# Side-chain swaps in a minibinder against a Treponema DMP19-domain protein

The surface covered by the binder is largely helical, mixing aromatic side chains with many acidic ones, and is bordered by loops that include the target's N-terminal segment. The target is a DNA mimic protein DMP19 C-terminal domain-containing protein from Treponema, and the sequence used may represent a single domain of it.

Target sequence: MFWGNDLGNWKEYESLNKKTLFGNEEYWKKYIGISATLAKEIPQAFLYEVVCCYSYYVIGNSENEEMRQKFLELPEILRYTMLIGLYEGEINNGGFAQFYDNIGYIVFELQKGLKFFGLKKNKKLIDKSISLIKKRIDISNYYELCSKEELPLDEIDDELSKLDDRFYEYPEDFTEIINSYLDKNREQLITIK

Starting binder, 81 residues: MRRREEEAYRAIYAVIKAVAEREIKKGNEEKAIEAYRKAIEKAEKLEKPSIREAIKIISEAFGIPEPEIFFVMLRVSREKR

This is the structural model for those sequences.
């Protein structure tokens, strides 16, 4: 059962859902963003996920260079939070290999986001993965190789699996670190005038 | 690689099950079971594991907005670690 403690968190989720836009399709279609009221009311424990969710809508189904163009339009605090959410999601699903195969286009901006939040352990994992790739390609071709799904992932699969194992240990509590930062900077989350 | 891909599909199926279980608790059992079966069937046909494609499939099957599915997925997948 994936939802071990989720029954305890389920009431917070439902309360958040009433206060956020998840249950209001008309608002999601018209006013995607975080109001001043919502920025104040999001419980600290949910800030990371809520910011990820609001920012996720911006990139939609775009890929590669179009995805990069769209996330570069986000303010850095929202952008870096969303990129880390995508990173966590892909690696928890299928590891670094899946991350590079599906969203490798984000990796360099993700590095900046990890540094921005002081997530040193996760940055080391990403830096190592980039190092493994750089040994096998001309890095100036990176985005082209991403778009063609031609990164040399099979050649470094064993090394990427070791990085997966490190990630799954959650060597730093990055959601709490991010939540704390977002809580202290709630005014920067406001996107609706 | 092939073994990790099978694990990725199983993790997607587990998210689908978690969403279905929540809908059953809300009193939507028959629709939740049908949505579950439809979501599993589509996820099995993915050419490769992808959280973004999984989010679309689950959202469509259950009638739940994509951002809400992403929220659920992040919390569910973290608890397995």
């Amino acid at each position: 059962m994936f939802w071990g403690n989720d029954l305890g968190n389920w009431k917070e989720y439902e309360s958040l859902n009433k206060k956020t836009l998840f249950g209001n399709e008309e608002y999601w279609k018209k006013y995607i963003g975080i109001s001043a009221t919502l920025a104040k009311e999001i419980p600290q424990a949910f800030l990371y996920e809520v910011v990820c969710c609001y920012s996720y809508y911006v990139i939609g189904n775009s890929e590669n260079e179009e995805m990069r163009q769209k996330f570069l339009e986000l303010p850095e605090i929202l952008r870096y939070t969303m990129l880390i959410g995508l990173y966590e999601g892909e690696i928890n699903n299928g590891g670094f290999a899946q991350f590079y195969d599906n969203i490798g286009y984000i990796v360099f901006e993700l590095q900046k986001g990890l540094k921005f939040f002081g997530l040193k352990k996760n940055k080391k994992l990403i830096d190592k993965s980039i190092s493994l790739i750089k040994k096998r390609i001309d890095i100036s071709n990176y985005y082209e190789l991403c778009s063609k799904e031609e990164l040399p992932l099979d050649e470094i699969d064993d090394e990427l699996s070791k990085l997966d194992d490190r990630f799954y240990e959650y060597p730093e509590d990055f959601t709490e670190i991010i939540n704390s930062y977002l809580d202290k900077n709630r005014e920067q989350l406001i996107t609706i005038k | 690689m092939r073994r990790r891909e099978e694990e990725a599909y199983r993790a997607i199926y587990a998210v689908i099950k978690a969403v279905a279980e929540r809908e059953i608790k809300k009193g939507n059992e028959e629709k939740a079971i049908e949505a579950y079966r439809k979501a599993i069937e589509k996820a099995e046909k993915l050419e490769k594991p992808s959280i973004r494609e999984a989010i679309k499939i689950i959202s469509e099957a259950f009638g739940i907005p994509e951002p809400e599915i992403f929220f659920v997925m992040l919390r569910v997948s973290r608890e397995k670690r």

Binder helix 4 lies across target residues including Phe22, Glu49, Cys53 and Glu88. Helix 3 meets the target's Tyr56 and Glu90, while helix 1 reaches its Trp3, Asn93 and Asp164. All structures and outcomes here are computed, and no experiment supports any statement about binding. Each candidate carries one swap and is compared with the incumbent, the best design up to that point.

## 1. Glu66 to Arg

Binder Glu66, in helix 4, only grazes target Tyr56. Computed binding goes up with arginine, and this candidate becomes the incumbent.

The new side chain merely brushes target Tyr57. Elsewhere, binder Arg4 and Pro67 gain contact with target Asp164 and Tyr54, respectively, while a few contacts lapse, including the salt bridge from binder Lys48 to target Asp101. Local packing hardly explains the gain, but replacing a negative charge with a positive one plausibly suits so acidic a target.

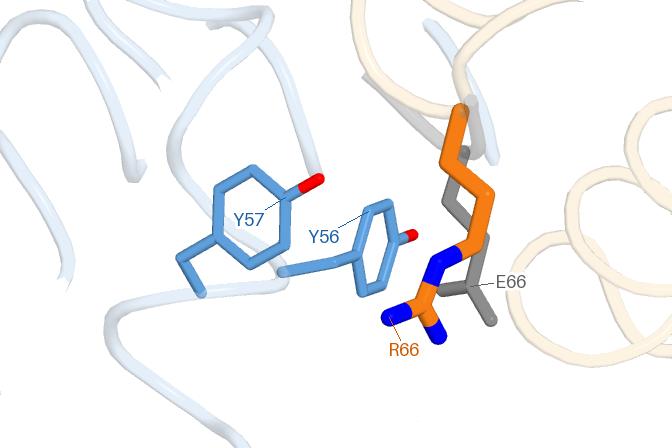
Glu66 to Arg beside target Tyr56 and Tyr57, with the old side chain gray, the new one orange and target residues blue. Here and below, any dashes link polar atoms that lie close in one sampled model; only those that persist from model to model count as bonds in the text.

## 2. Ala18 to Glu

In the incumbent, Ala18 of binder helix 1 rests against target Gly4. The swap leaves predicted binding about the same and is not kept. Glutamate finds no lasting partner on the target, which suggests that the alanine contact contributes little.

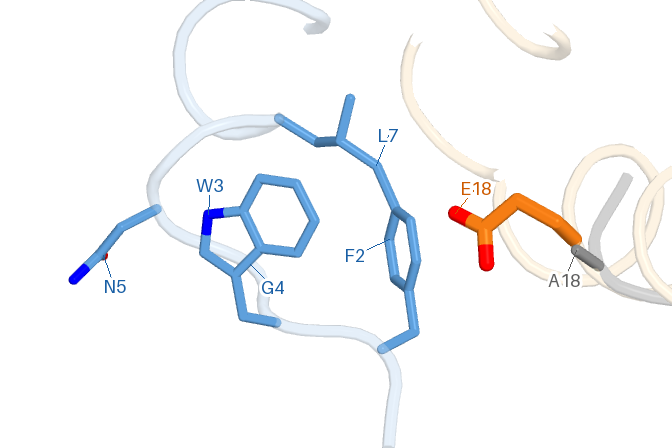
Ala18 to Glu, shown with target Phe2, Trp3, Gly4, Asn5 and Leu7.

## 3. Glu21 to Gly

Binder Glu21, further along helix 1, has no persistent contact with the target. Computed binding is essentially unchanged, so the incumbent stays. Glycine comes just within reach of target Trp3. Removing a negative charge is evidently not enough here, perhaps because this side chain is peripheral to the interface.

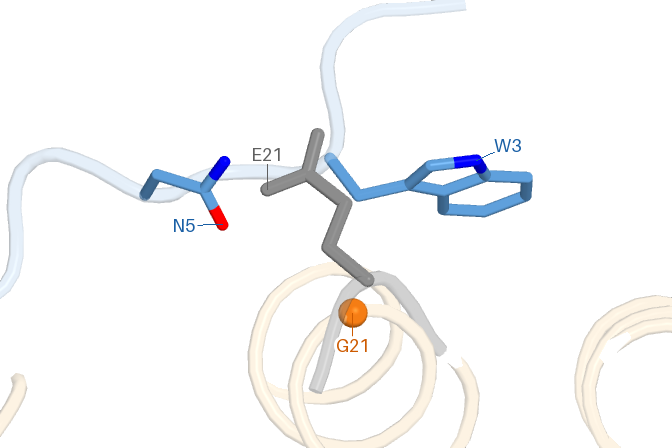
Glu21 to Gly near target Trp3 and Asn5.

## 4. Ala8 to Pro

Ala8, in binder helix 1, lies against target Asn93 and hydrogen-bonds to it through the backbone. Proline is expected neither to help nor to hurt, and is not adopted.

Its ring touches target Asn93 and Gly94, but the hydrogen bond disappears, as might be expected of a residue without an amide hydrogen. Binder Arg2 also loses target Leu153 and Asp154, and binder Arg4 leaves Gly94. The added packing may offset these losses.

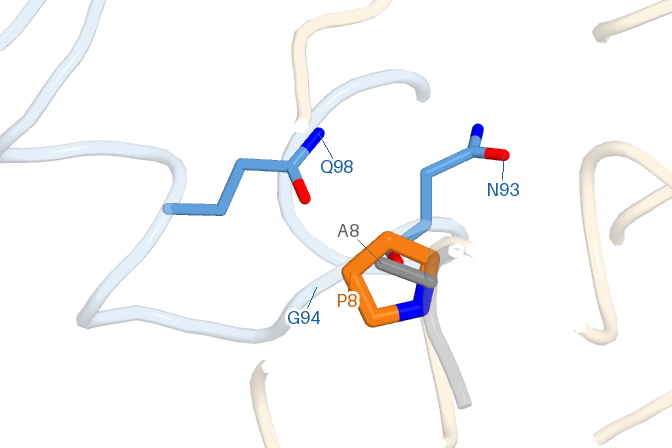
Ala8 to Pro, with target Asn93, Gly94 and Gln98.

## 5. Lys48 to Leu

Binder Lys48 sits in a loop and forms a salt bridge with target Glu149. This candidate is predicted to bind more weakly and is set aside.

Leucine cannot pair with the carboxylate and makes only glancing contact with target Gln98. Binder Arg2 also loses its links to target Asp101, Leu153 and Asp154. Since Arg2 loses contacts in candidate 4 without penalty, the missing lysine charge is the likelier cause.

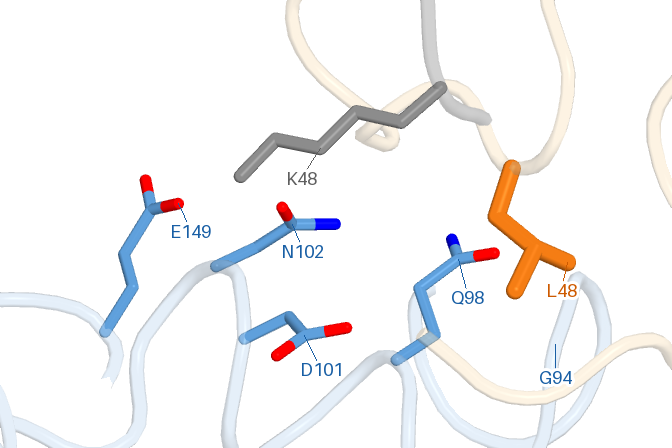
Lys48 to Leu among target Gly94, Gln98, Asp101, Asn102 and Glu149.

## 6. Arg81 to Tyr

The binder's last residue, Arg81, contacts target Met1, Tyr168 and Tyr170 and hydrogen-bonds to both the backbone and side chain of Asn92. With tyrosine, computed binding goes down, and arginine is retained.

Tyr81 keeps only the bond to the Asn92 backbone and the contact with Tyr168. Binder Arg4 gains a salt bridge to target Asp157 but loses one to Asp165. A rigid, neutral ring probably cannot match the reach, charge and hydrogen-bond donors of arginine.

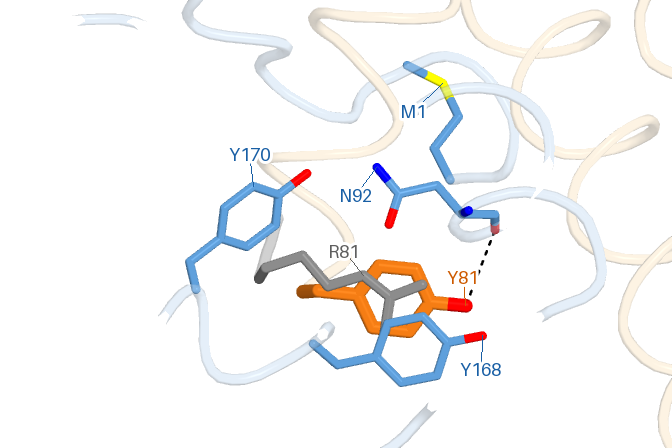
Arg81 to Tyr, shown with target Met1, Asn92, Tyr168 and Tyr170.

## 7. Ala11 to His

Ala11 of binder helix 1 lies at the fringe of target Met1, Trp3 and Asn93. The swap makes no appreciable difference to predicted binding and is not carried forward.

Histidine settles against target Asn92 and Asn93 and hydrogen-bonds to the latter, while binder Arg4 loses target Asp164 and Asp165. There appears to be room for a larger residue, but filling it brings no net benefit.

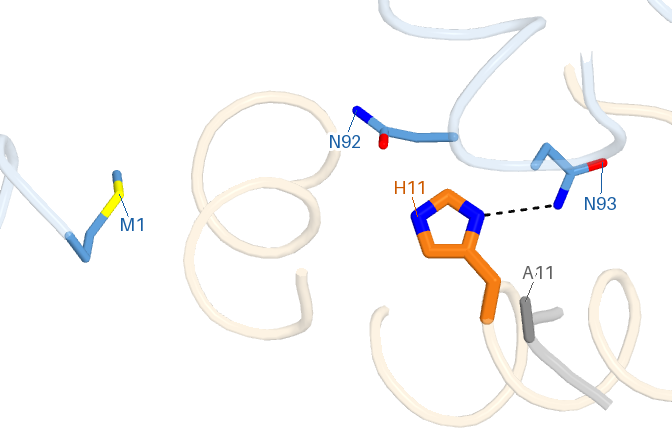
Ala11 to His beside target Met1, Asn92 and Asn93.

## 8. Arg3 to Leu

Binder Arg3, in the N-terminal loop, hydrogen-bonds through its backbone to target Asp157. Computed binding holds level, and the incumbent stands. Leucine preserves that bond and adds packing against the same aspartate. A main-chain interaction needs no particular side chain, which probably explains the tolerance.

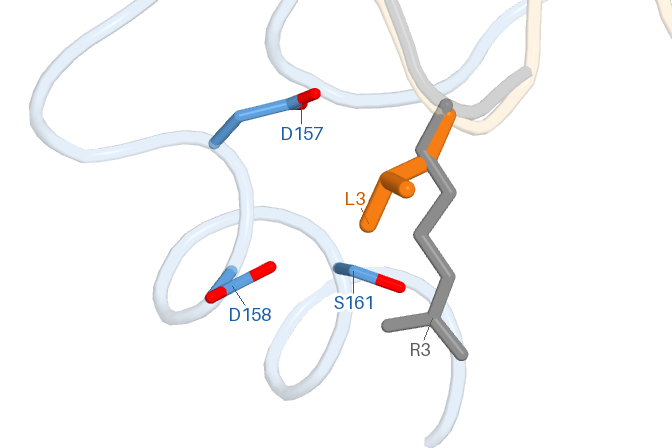
Arg3 to Leu, with target Asp157, Asp158 and Ser161.

## 9. Leu74 to Tyr

Leu74, in binder helix 4, presses against target Glu49 and Glu88. Tyrosine is expected to hurt severely, and the candidate is dropped.

The complex can no longer be modelled reliably, so no new contacts can be assigned. One possible explanation is that a broad, inflexible ring fits poorly between the glutamates and offers no charge to compensate for crowding them.

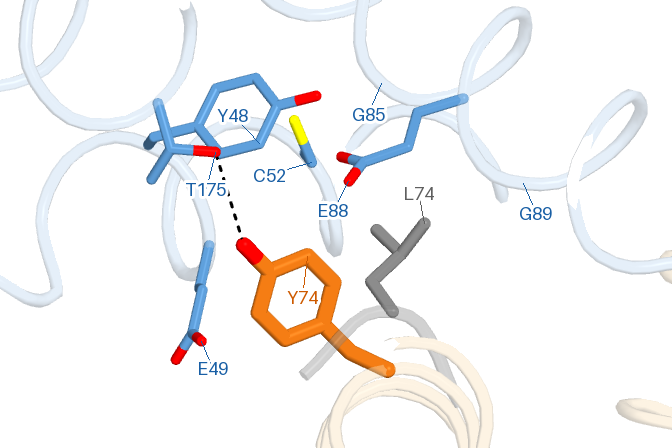
Leu74 to Tyr, shown with target Tyr48, Glu49, Cys52, Gly85, Glu88, Gly89 and Thr175.

## 10. Ser77 to Val

Ser77 of binder helix 4 touches target Trp3 and Asn92 and hydrogen-bonds to Asn92. Predicted binding scarcely moves, and serine stays.

Valine gives up the hydrogen bond and lies against target Asn92 and Asn93, while binder Phe71 gains contact with target Cys53. The polar and nonpolar arrangements seem to be of similar value.

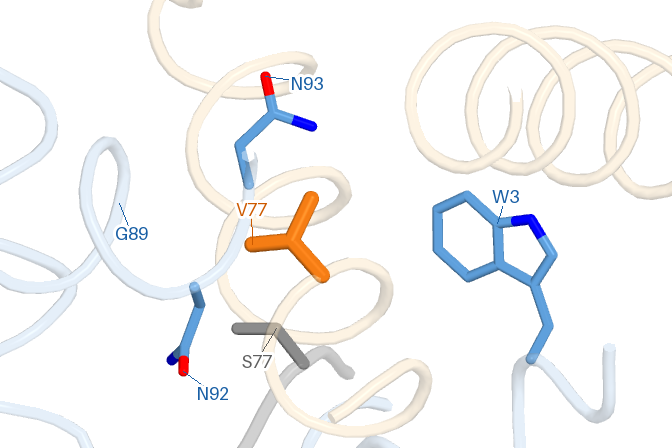
Ser77 to Val near target Trp3, Gly89, Asn92 and Asn93.

## 11. Ala11 to Ser

Binder Ala11 is again the starting point, with its faint helix 1 contacts to target Met1, Trp3 and Asn93. This candidate is predicted to bind about as well as the incumbent and does not replace it.

Like histidine, serine hydrogen-bonds to target Asn93. Binder Arg4 gains a salt bridge to target Asp157 as binder Arg2 loses those to Asp101 and Asp154. Together, the variants suggest that this extra hydrogen bond is worth little, perhaps because water serves the asparagine equally well.

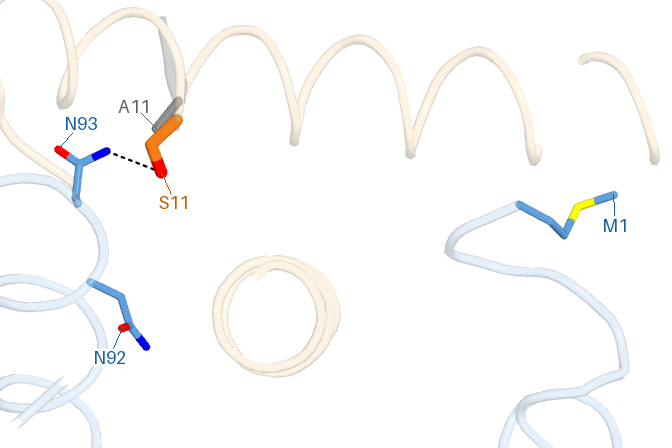
Ala11 to Ser, with target Met1, Asn92 and Asn93.

## 12. Val15 to Ile

Val15, in binder helix 1, leans on target Trp3. Computed binding shows no real change, and the swap is not kept.

Isoleucine contacts target Phe2 instead, and binder Val19, Arg22 and Val72 take up Trp3, while Arg22 loses its salt bridge to target Glu14. The target's N-terminal loop appears to rearrange around the extra methyl group without a net gain.

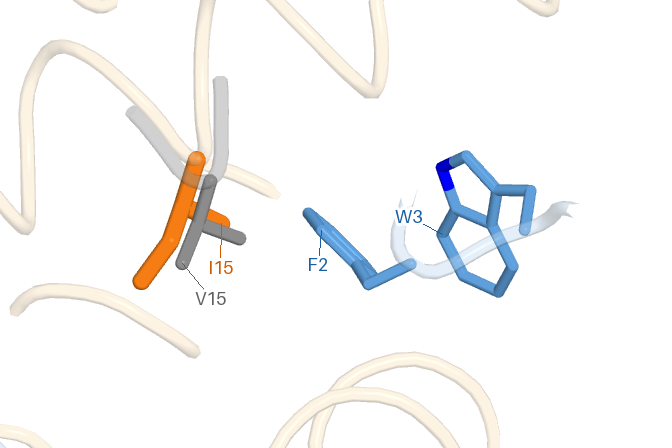
Val15 to Ile beside target Phe2 and Trp3.

## 13. Arg78 to Val

Arg78 of binder helix 4 forms salt bridges with target Glu49 and Glu88 and contacts Tyr170 and Thr175. Computed binding falls sharply with valine, leaving the incumbent in place.

No dependable binding arrangement emerges. Valine is short and uncharged, so it probably leaves the glutamates without an important partner, and its branched side chain is also less favorable in a helix.

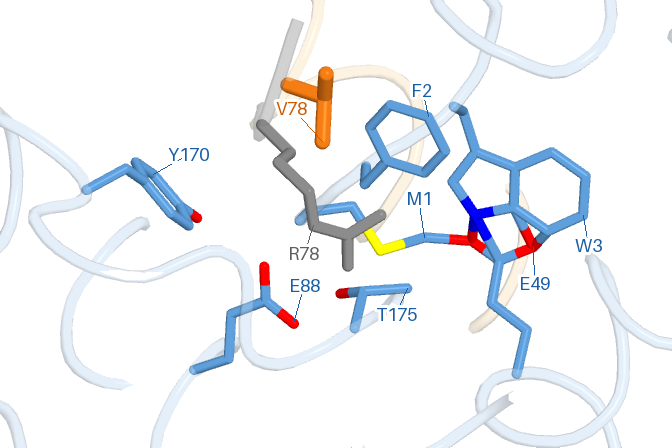
Arg78 to Val, shown with target Met1, Phe2, Trp3, Glu49, Glu88, Tyr170 and Thr175.

## 14. Lys48 to Ala

This swap returns to the binder loop where Lys48 pairs with target Glu149. Alanine is expected to hurt binding and is discarded.

It makes no consistent target contact, the binder shifts position, and binder Arg2 and Arg4 lose contacts. Both a bulky and a small neutral residue fare worse than lysine, which points to charge rather than size as the requirement.

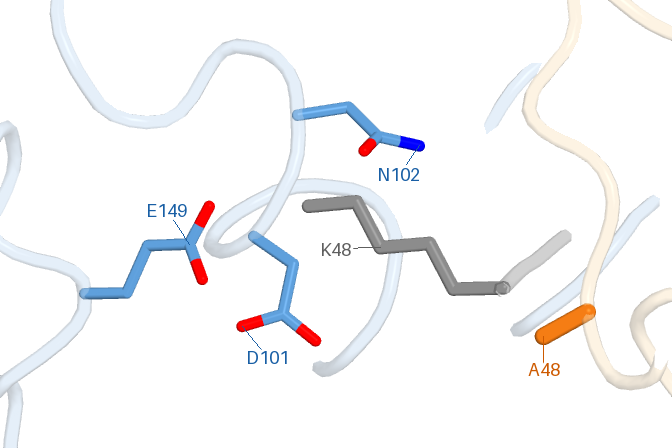
Lys48 to Ala near target Asp101, Asn102 and Glu149.

## 15. Leu74 to Arg

Binder Leu74 offers only nonpolar contact from helix 4 to target Glu49 and Glu88. The arginine candidate is predicted to bind more tightly and becomes the incumbent.

Arg74 forms salt bridges with both glutamates and also reaches target Trp3. Binder Ile51 gains a backbone hydrogen bond to target Glu90, while binder Arg78 relinquishes its bridge to Glu49. Unlike tyrosine, arginine is flexible and positively charged, which probably lets a large residue fit here and neutralize the acids.

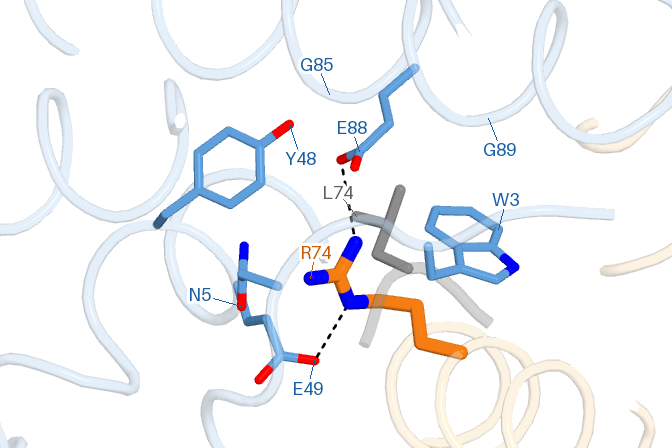
Leu74 to Arg among target Trp3, Asn5, Tyr48, Glu49, Gly85, Glu88 and Gly89.

## What the predictions favor

The best design overall combines Glu66 to Arg with Leu74 to Arg. It is predicted to bind more tightly than the starting binder, with a confidently modelled interface.

Final binder: MRRREEEAYRAIYAVIKAVAEREIKKGNEEKAIEAYRKAIEKAEKLEKPSIREAIKIISEAFGIPRPEIFFVMRRVSREKR

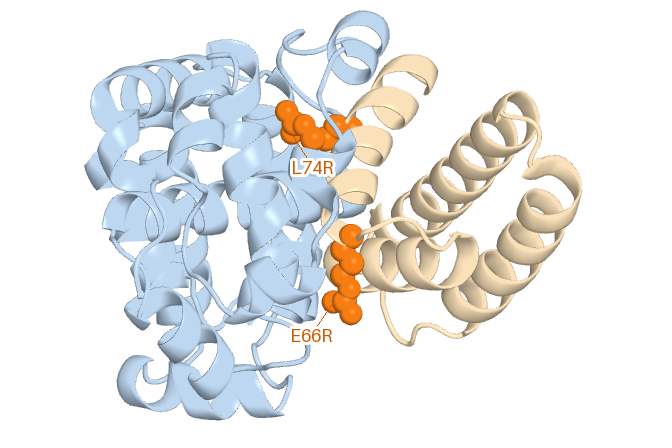
The final complex, with the target pale blue, the binder pale orange and side chains that differ from the start as orange spheres.

Above all, the predictions favor long, positively charged side chains facing the target's acids. Target Glu49 and Glu88 are paired with binder Arg78 while position 74 is leucine, and with Arg74 in the final design, where Arg75 also engages Glu49 and Arg78 turns to target Asn5. On the binder, lysine is favored at 48, opposite target Glu149, and arginine at 66 and 81.

Binder Ile51, Ile55, Pro67, Phe70 and Phe71 supply nonpolar packing, notably around target Phe22, Cys53 and Tyr56, and binder Arg2 and Arg4 meet further aspartates. These positions are untested, so their importance is inferred from contacts alone.

The swaps tried at binder positions 3, 8, 11, 15, 18, 21 and 77 are tolerated without predicted gain. The changes to avoid are tyrosine at 74 and valine at 78 most of all, followed by neutral residues at 48 and tyrosine at 81.